# Supplementary Note: Side-Chain Changes in a Nanobody Facing a Bacterial Nucleotidyltransferase-Domain Protein

## Sequences and computational basis

The target is a bacterial polymerase beta nucleotidyltransferase domain-containing protein, and the sequence used may be one domain of it. The binder is a nanobody of 118 residues, numbered sequentially along the chain rather than by an antibody scheme.

Target sequence: MTHLDKEAIKKDVVRCLAGAKEIRRIVVFGSFLTADAPNDIDVAVFQESKAPYLELAMKYRKMLRPVYRKIAVDVIPVRPEPEQTSFLGEIEAGEVVYER

Starting nanobody sequence: QVQLVESGGGLVQAGGSLRLSCVVSGSFKRFGNSGWYRQAPGKQRELVAAIGASGRADYVDSVKGRFTISKDNAKKTVYLQMNSLKPEDTADYFCNLDVEDGEFIEVWGQGTQVTVSS

In silico complex, binder last:
């Protein structure tokens, strides 16, 4: 098999993050969606935790360790009021893989 | 067996700079996530900078703009460049990272002391 199984990777992302109850929505974005052989996967995690950004980033990175076996992972925790970030356009163009 | 050795700590005047290095030894397939933590006497260890497997770096607000985390996969090294140091940055600094060798292993260094005098 010579292609990356993108659907399996997206399902793995959701499964790995299932234990974090603060998560409202997970969005895969960036070149993972468009490239034939992406080098990484970008994951935006919309969540309502009061924990500091860096602690959340490290928490989610550790939870996503099984995905690292397949592809490098970038994770961006996003708070409910993210109007200030210019990269929200890329996230809004991404694929919602989980939402509650 | 994988081990981490930190270096680059020392005594420095406020406003000065130091560059910490964290060298990974042993056999492993690749880096995962890495971070620099610090612990001042009587305080809890806190994460100050992290770098992901793809190279994305993130920081706590108190060091943002002053500290830069980076890595060199070929040299098996993680760095922390600390500029504009303040007395409140005084702490033991610890490197932590994931390595993969069949499964992920979290590894800690022994620490390197940074002392910033006013």
């Amino acid at each position: 098999m010579t292609h990356l199984d993108k659907e399996a990777i997206k399902k793995d992302v959701v499964r790995c993050l299932a234990g974090a109850k603060e998560i409202r929505r997970i969005v895969v974005f960036g070149s993972f969606l468009t490239a034939d052989a992406p080098n990484d996967i970008d994951v935006a995690v919309f969540q309502e935790s009061k924990a500091p950004y860096l602690e959340l980033a490290m928490k989610y990175r550790k939870m996503l360790r099984p995905v690292y076996r397949k592809i490098a992972v970038d994770v961006i925790p996003v708070r409910p009021e993210p109007e200030q970030t210019s990269f929200l356009g890329e996230i809004e163009a991404g694929e919602v893989v989980y939402e509650r | 067996q994988v081990q981490l050795v930190e270096s680059g700590g020392g005594l420095v005047q406020a406003g000065g700079s130091l560059r910490l290095s964290c060298v990974v030894s042993g056999s492993f397939k690749r880096f995962g996530n890495s971070g620099w933590y610090r612990q001042a006497p009587g305080k809890q260890r806190e994460l100050v900078a992290a770098i992901g497997a793809s190279g994305r770096a993130d920081y706590v607000d108190s060091v943002k703009g002053r500290f830069t985390i980076s890595k060199d996969n070929a040299k098996k090294t993680v760095y922390l460049q600390m500029n504009s140091l303040k007395p409140e940055d005084t702490a033991d600094y610890f490197c932590n990272l994931d390595v993969e060798d069949g499964e992920f292993i979290e590894v800690w260094g022994q620490g390197t002391q940074v002392t910033v005098s006013s």

Nothing here has been tested at the bench: the structures and the effects on binding are all model predictions.

## The site on the target

The modelled site is largely helical and rich in positive charge, with target residues R61, K62, R65 and R69 spread among the nonpolar or aromatic Y53, L54, M58 and Y68. Beside it lies a strand carrying D74 and I76. In the starting model, binder residues D58, D98 and E106 form salt bridges with target R61, R65 and K62 respectively. Binder F104 lies against R65 and Y68, and L47 against L54 and M58. Each candidate below is compared with the template, meaning the best design so far, which at first is the starting nanobody.

## CDR1, CDR2 and the aromatic residue of CDR3

Applied to this binder, S34G is predicted to be neutral for binding the target. S34 sits in CDR1 and makes only slight contact with target M58; G34, which has no side chain, makes no lasting contact. Little is there to lose, which probably explains the level result. The template stays as it is.

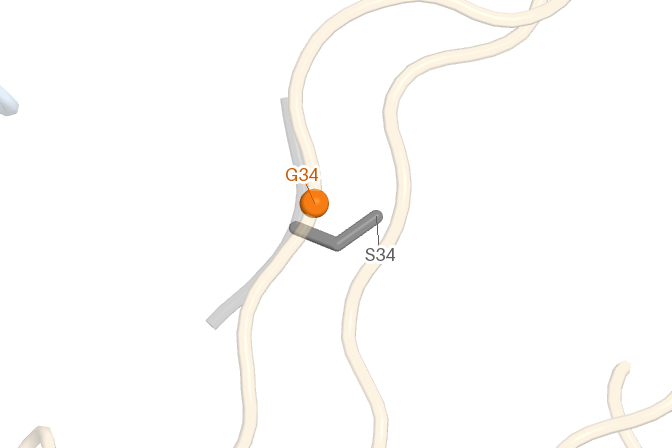
Close-up of S34G in CDR1, with the old side chain gray, the new one orange and the target blue; no target residue is close enough to be drawn. Dashes in these pictures mark polar contacts in a single prediction; a bond that most other predictions lack is treated as absent in the text.

The predicted effect of S54T + D58N on binding is negative. Both positions are in CDR2. In the template, S54 hydrogen-bonds to target D74, while D58 rests on Y53 and forms a salt bridge with R61. The model does not place this candidate reliably, so its new contacts cannot be read. Asparagine has no charge to offer R61, a plausible cost, but the pair does not show which change matters. The template is kept.

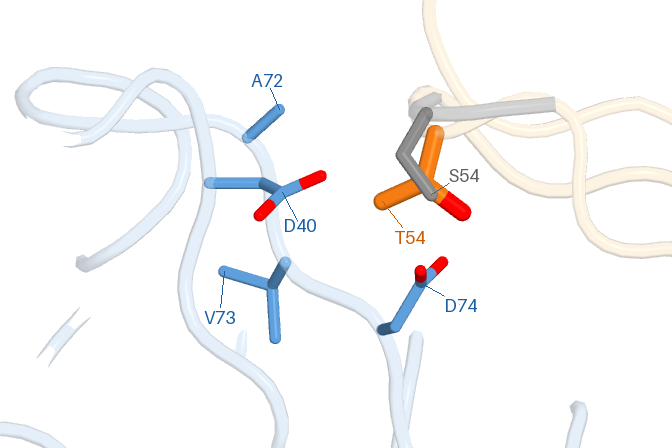
Close-up of S54T, with the candidate laid onto the earlier design's pose, near target residues D40, A72, V73 and D74.

In our computational screen, N33D + F104Y is predicted to weaken binding. In CDR1, N33 touches target R61 and Y68 and hydrogen-bonds to Y68; D33 gives up Y68 and forms a salt bridge with R61. In CDR3, Y104 keeps the contacts of F104 with R65 and Y68. A new salt bridge would suggest a gain, so the contacts do not explain the loss, and neither change can be blamed alone. The template is unchanged.

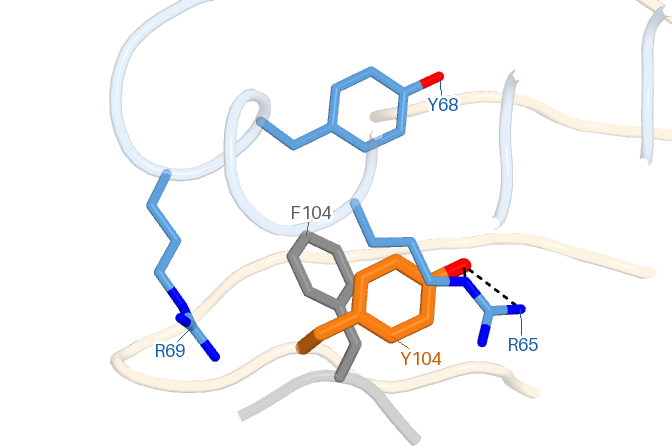
Close-up of F104Y in CDR3, near target residues R65, Y68 and R69.

Of the two, the template and the S34A + A53I candidate, the better predicted binder is neither. A34 keeps the slight contact with target M58. In CDR2, A53 lies against Y68, and the larger I53 reaches A72 as well. Elsewhere, binder E103 and E106 gain salt bridges with R69 and R65. Why these additions bring no predicted benefit is not evident from the contacts. The template carries on without either change.

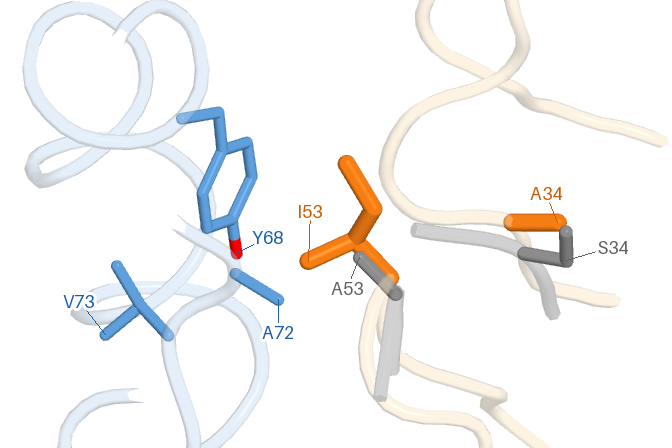
Close-up of S34A and A53I, near target residues Y68, A72 and V73.

Applied to this binder, S54K + D58T is predicted to be detrimental to binding the target. The template's hydrogen bond from S54 to target D74 and its salt bridge from D58 to R61 are both at stake, and the model again gives no trustworthy placement for the new side chains. Lysine could in principle suit the acidic D74, whereas threonine cannot replace the charge of D58. The loss may therefore lie more with position 58, though this pair cannot settle it. Neither change is carried forward.

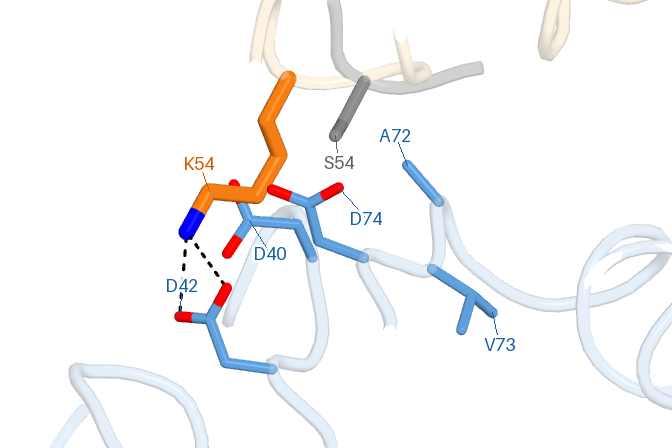
Close-up of S54K in CDR2, near target residues D40, D42, A72, V73 and D74.

The predicted effect of N33Q + S54T on binding is neutral. Q33 leaves target Y68; its side chain hydrogen-bonds to the backbone of M58 and lies against M58 and R61. T54 loses the hydrogen bond to D74 but touches D40, A72 and D74. Binder R30 also gains contact with Y68, and the backbone of F31 hydrogen-bonds to Y68. Gains and losses may offset one another here, and the two changes could even pull in opposite directions. The template remains the starting nanobody.

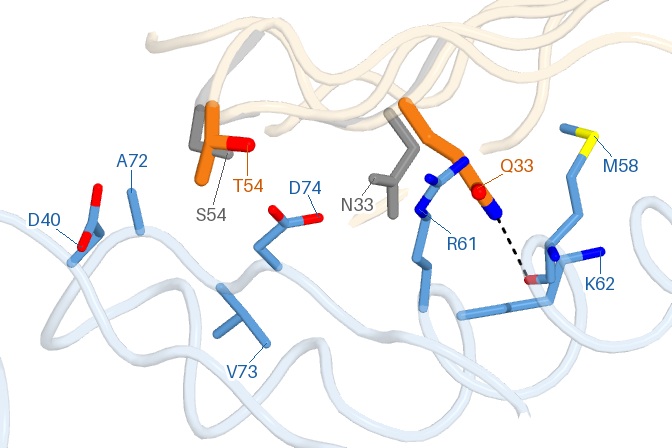
Close-up of N33Q and S54T, near target residues D40, M58, R61, K62, A72, V73 and D74.

## The tip of CDR1

In our computational screen, R30K + G32I is predicted to strengthen binding. The side chain of R30 hydrogen-bonds to the backbone of target Y68; K30 lies against R69 instead. G32 has no lasting contact, while I32 covers R65 and Y68. Around them, binder N33 moves from R61 and Y68 to M58, E100 meets R69, and F104 exchanges Y68 for P66. A likely contributor is the nonpolar surface that isoleucine adds beside Y68, but the two changes are not separated. Both enter the template.

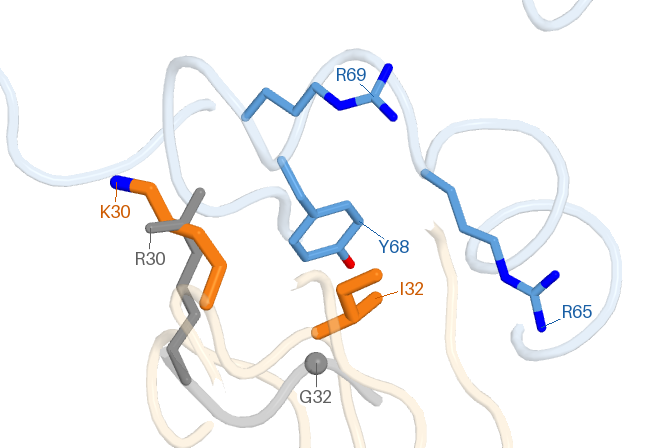
Close-up of R30K and G32I in CDR1, near target residues R65, Y68 and R69.

## The acidic residue of CDR2

Of the two, the template and the D58N candidate, the better predicted binder is the template. D58 rests on target Y53 and pairs with R61. N58 stays on Y53 and hydrogen-bonds to it, but the salt bridge is gone. K30 gains hydrogen bonds to the backbones of Y68 and R69, and I32 reaches R61, while N33 loses M58 and F104 loses P66. The simplest inference is that a neutral side chain cannot replace the negative charge facing R61. D58 stays.

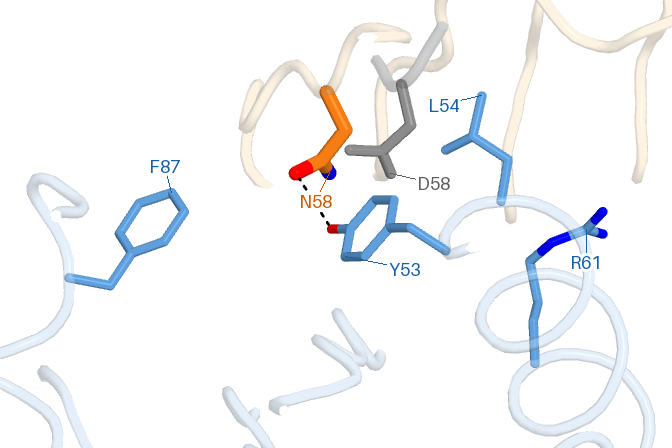
Close-up of D58N in CDR2, near target residues Y53, L54, R61 and F87.

Applied to this binder, D58T is predicted to be detrimental to binding the target. T58 makes only light contact with target Y53 and F87, and the salt bridge with R61 disappears. Nearby, binder A53 leaves A72, and R56 leaves D74 and I76. As with asparagine, the missing negative charge is the likely cause, here with weaker packing as well. The template keeps D58.

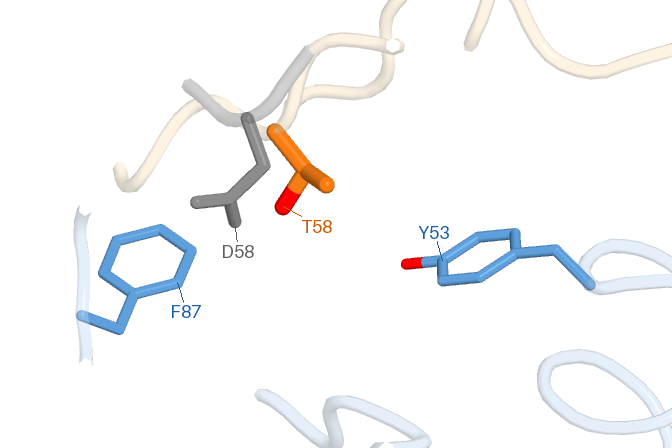
Close-up of D58T, with the old binder laid onto the new pose, near target residues Y53 and F87.

## The floor of CDR2 and the far end of CDR3

The predicted effect of I51Y + E106R on binding is strongly negative. I51, in CDR2, only grazes target R61, whereas E106, in CDR3, forms salt bridges with K62 and R65. The candidate has no dependable modelled placement. Arginine at 106 would put positive charge where the target is already positive, so repulsion is a reasonable suspicion, but the larger Y51 may contribute too. Neither change is adopted.

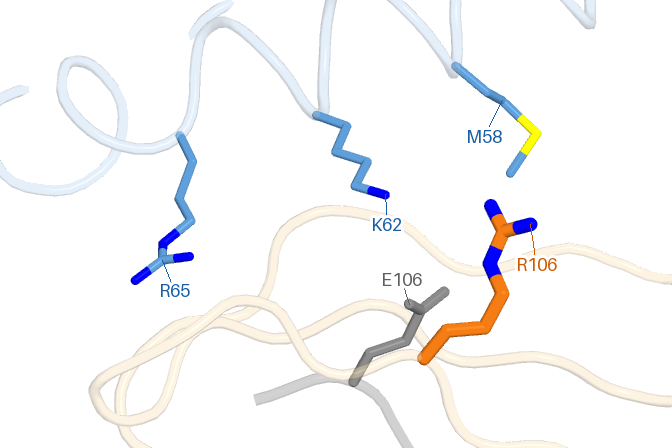
Close-up of E106R in CDR3, near target residues M58, K62 and R65.

## Positions 33, 56 and 31

In our computational screen, N33Q is predicted to strengthen binding. N33 touches only target M58 in the current template. The longer Q33 hydrogen-bonds through its side chain to the backbone of M58 and lies against both M58 and R61. Binder A50 gains M58 and D58 gains L54, while A53 loses A72 and V60 loses L54. The extra length and retained polarity plausibly account for the gain. Q33 joins K30 and I32 in the template.

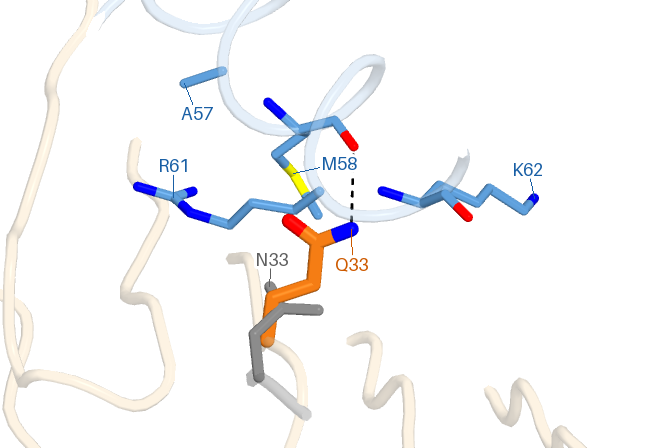
Close-up of N33Q in CDR1, near target residues A57, M58, R61 and K62.

Of the two, the template and the R56P candidate, the better predicted binder is the template. In CDR2, R56 forms a salt bridge with target D74 and lies against I76 and F87. P56 only brushes R61 and D74, and binder S54 loses its packing on D74. Proline is shorter and uncharged, so it cannot pair with D74, which probably explains the drop. R56 is retained.

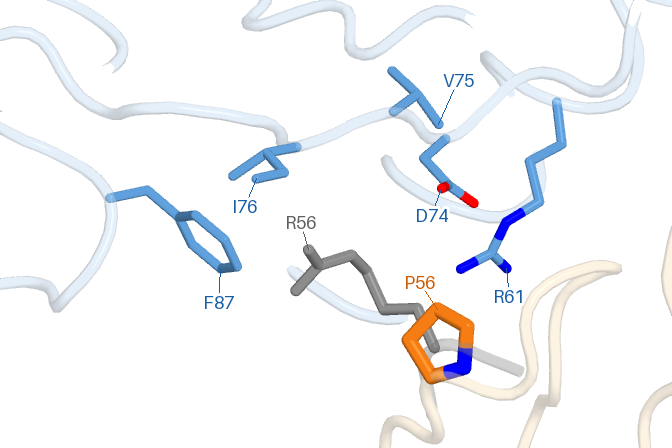
Close-up of R56P in CDR2, near target residues R61, D74, V75, I76 and F87.

Applied to this binder, F31M is predicted to be strongly detrimental to binding the target. F31, in CDR1, makes only marginal contact with target Y68, and M31 does the same. The recorded difference is at a neighbor: Q33 loses its hydrogen bond to the backbone of M58. That loss seems too small to explain so large an effect, and the contacts offer no fuller account. F31 remains.

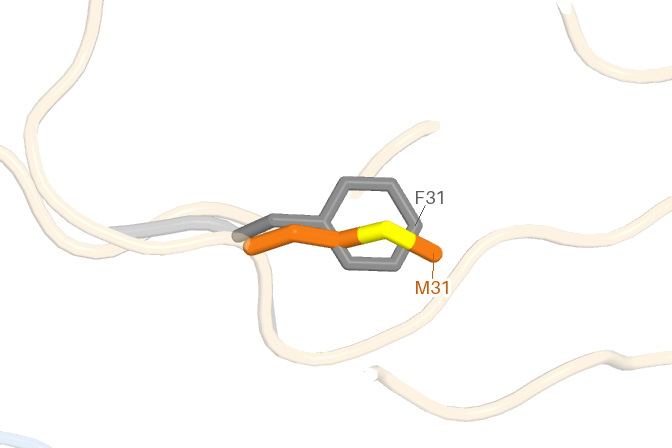
Close-up of F31M in CDR1; no target residue is close enough to be drawn.

The predicted effect of Q33D on binding is negative. D33 still lies against target M58 and R61, but the hydrogen bond to the backbone of M58 is lost. Contacts also disappear between binder I32 and R65, D58 and L54, and F104 and P66. The shorter aspartate apparently cannot do the work of glutamine, and its negative charge near R61 does not compensate. The template keeps Q33.

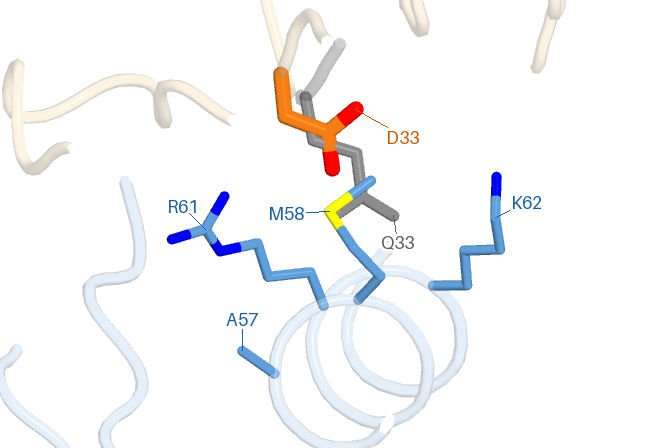
Close-up of Q33D in CDR1, near target residues A57, M58, R61 and K62.

## CDR3 against the helix

In our computational screen, N96Y is predicted to strengthen binding. N96, in CDR3, barely reaches target M58, whereas Y96 lies firmly against it. Binder E106 also gains packing and a salt bridge with R65, while A50 gives up M58. The likely reason is that an aromatic ring offers methionine a larger nonpolar surface than asparagine does. Y96 enters the template alongside K30, I32 and Q33.

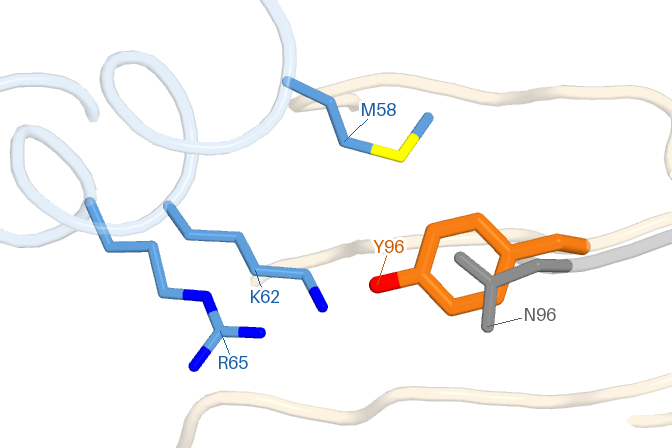
Close-up of N96Y in CDR3, near target residues M58, K62 and R65.

Of the two, the template and the Q33R + F104R candidate, the better predicted binder is the template, by a wide margin. Q33 hydrogen-bonds to R61 and to the backbone of M58, and touches both residues; F104 covers R65, P66 and R69. No reliable placement emerges for the two arginines. Adding two positive charges to a strongly basic surface probably causes repulsion, although the shares of the two changes are unknown. Neither is carried forward.

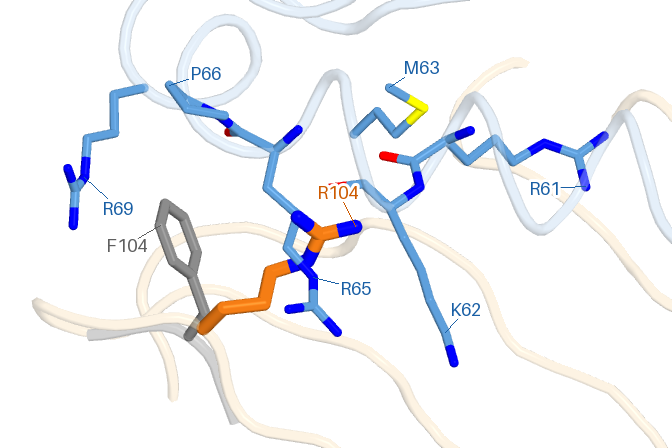
Close-up of F104R, with the candidate laid onto the earlier design's pose, near target residues R61, K62, M63, R65, P66 and R69.

## The final design

The best design overall carries R30K + G32I + N33Q + N96Y. It is predicted to bind far better than the starting nanobody, and its interface is modelled with confidence.

Final nanobody sequence: QVQLVESGGGLVQAGGSLRLSCVVSGSFKKFIQSGWYRQAPGKQRELVAAIGASGRADYVDSVKGRFTISKDNAKKTVYLQMNSLKPEDTADYFCYLDVEDGEFIEVWGQGTQVTVSS

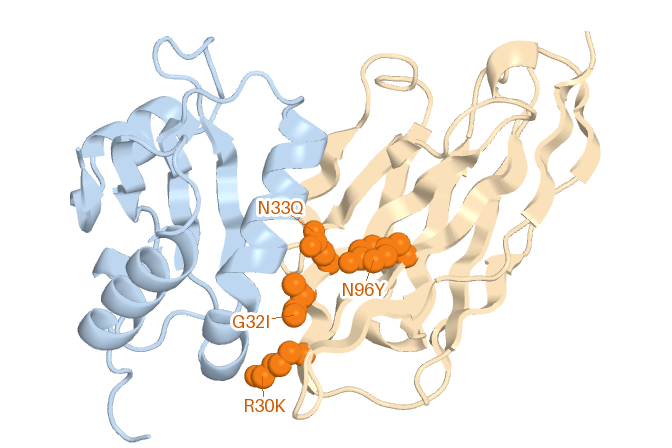
The whole final complex, with the target pale blue, the binder pale orange and the side chains that differ from the start shown as orange spheres.

## What this target wants from a binder

The predictions favor negative charge facing the target's basic helix. D58 has the clearest support: asparagine and threonine, each tried alone, are both predicted to bind less well. In the final model D98 pairs with R65, E100 with R69, and E106 with K62 and R65. D98 and E100 are never varied, and the warning against arginine at 106 comes from a paired change.

Negative charge is not welcome everywhere, however. Position 33 favors a neutral, polar side chain long enough to reach the backbone of M58. Glutamine improves on asparagine when tested alone, aspartate falls behind it, and arginine appears only in a losing pair.

Nonpolar surface is favored at 96, where tyrosine covers M58, and probably at 32, where isoleucine meets R65 and Y68, though that gain is shared with R30K. F104 is best left as it is: tyrosine and arginine there occur only in losing pairs, so neither is judged alone. F31 also merits keeping, for reasons the contacts do not reveal.

On the strand side, R56 suits D74, and proline is a poor substitute. Position 34 seems tolerant, with glycine neutral alone and alanine neutral beside A53I. Position 54 remains unresolved, because its changes always come with others. Above all, the predictions advise against placing new positive charge against R61, K62, R65 and R69, and against giving up the acidic residue that faces R61.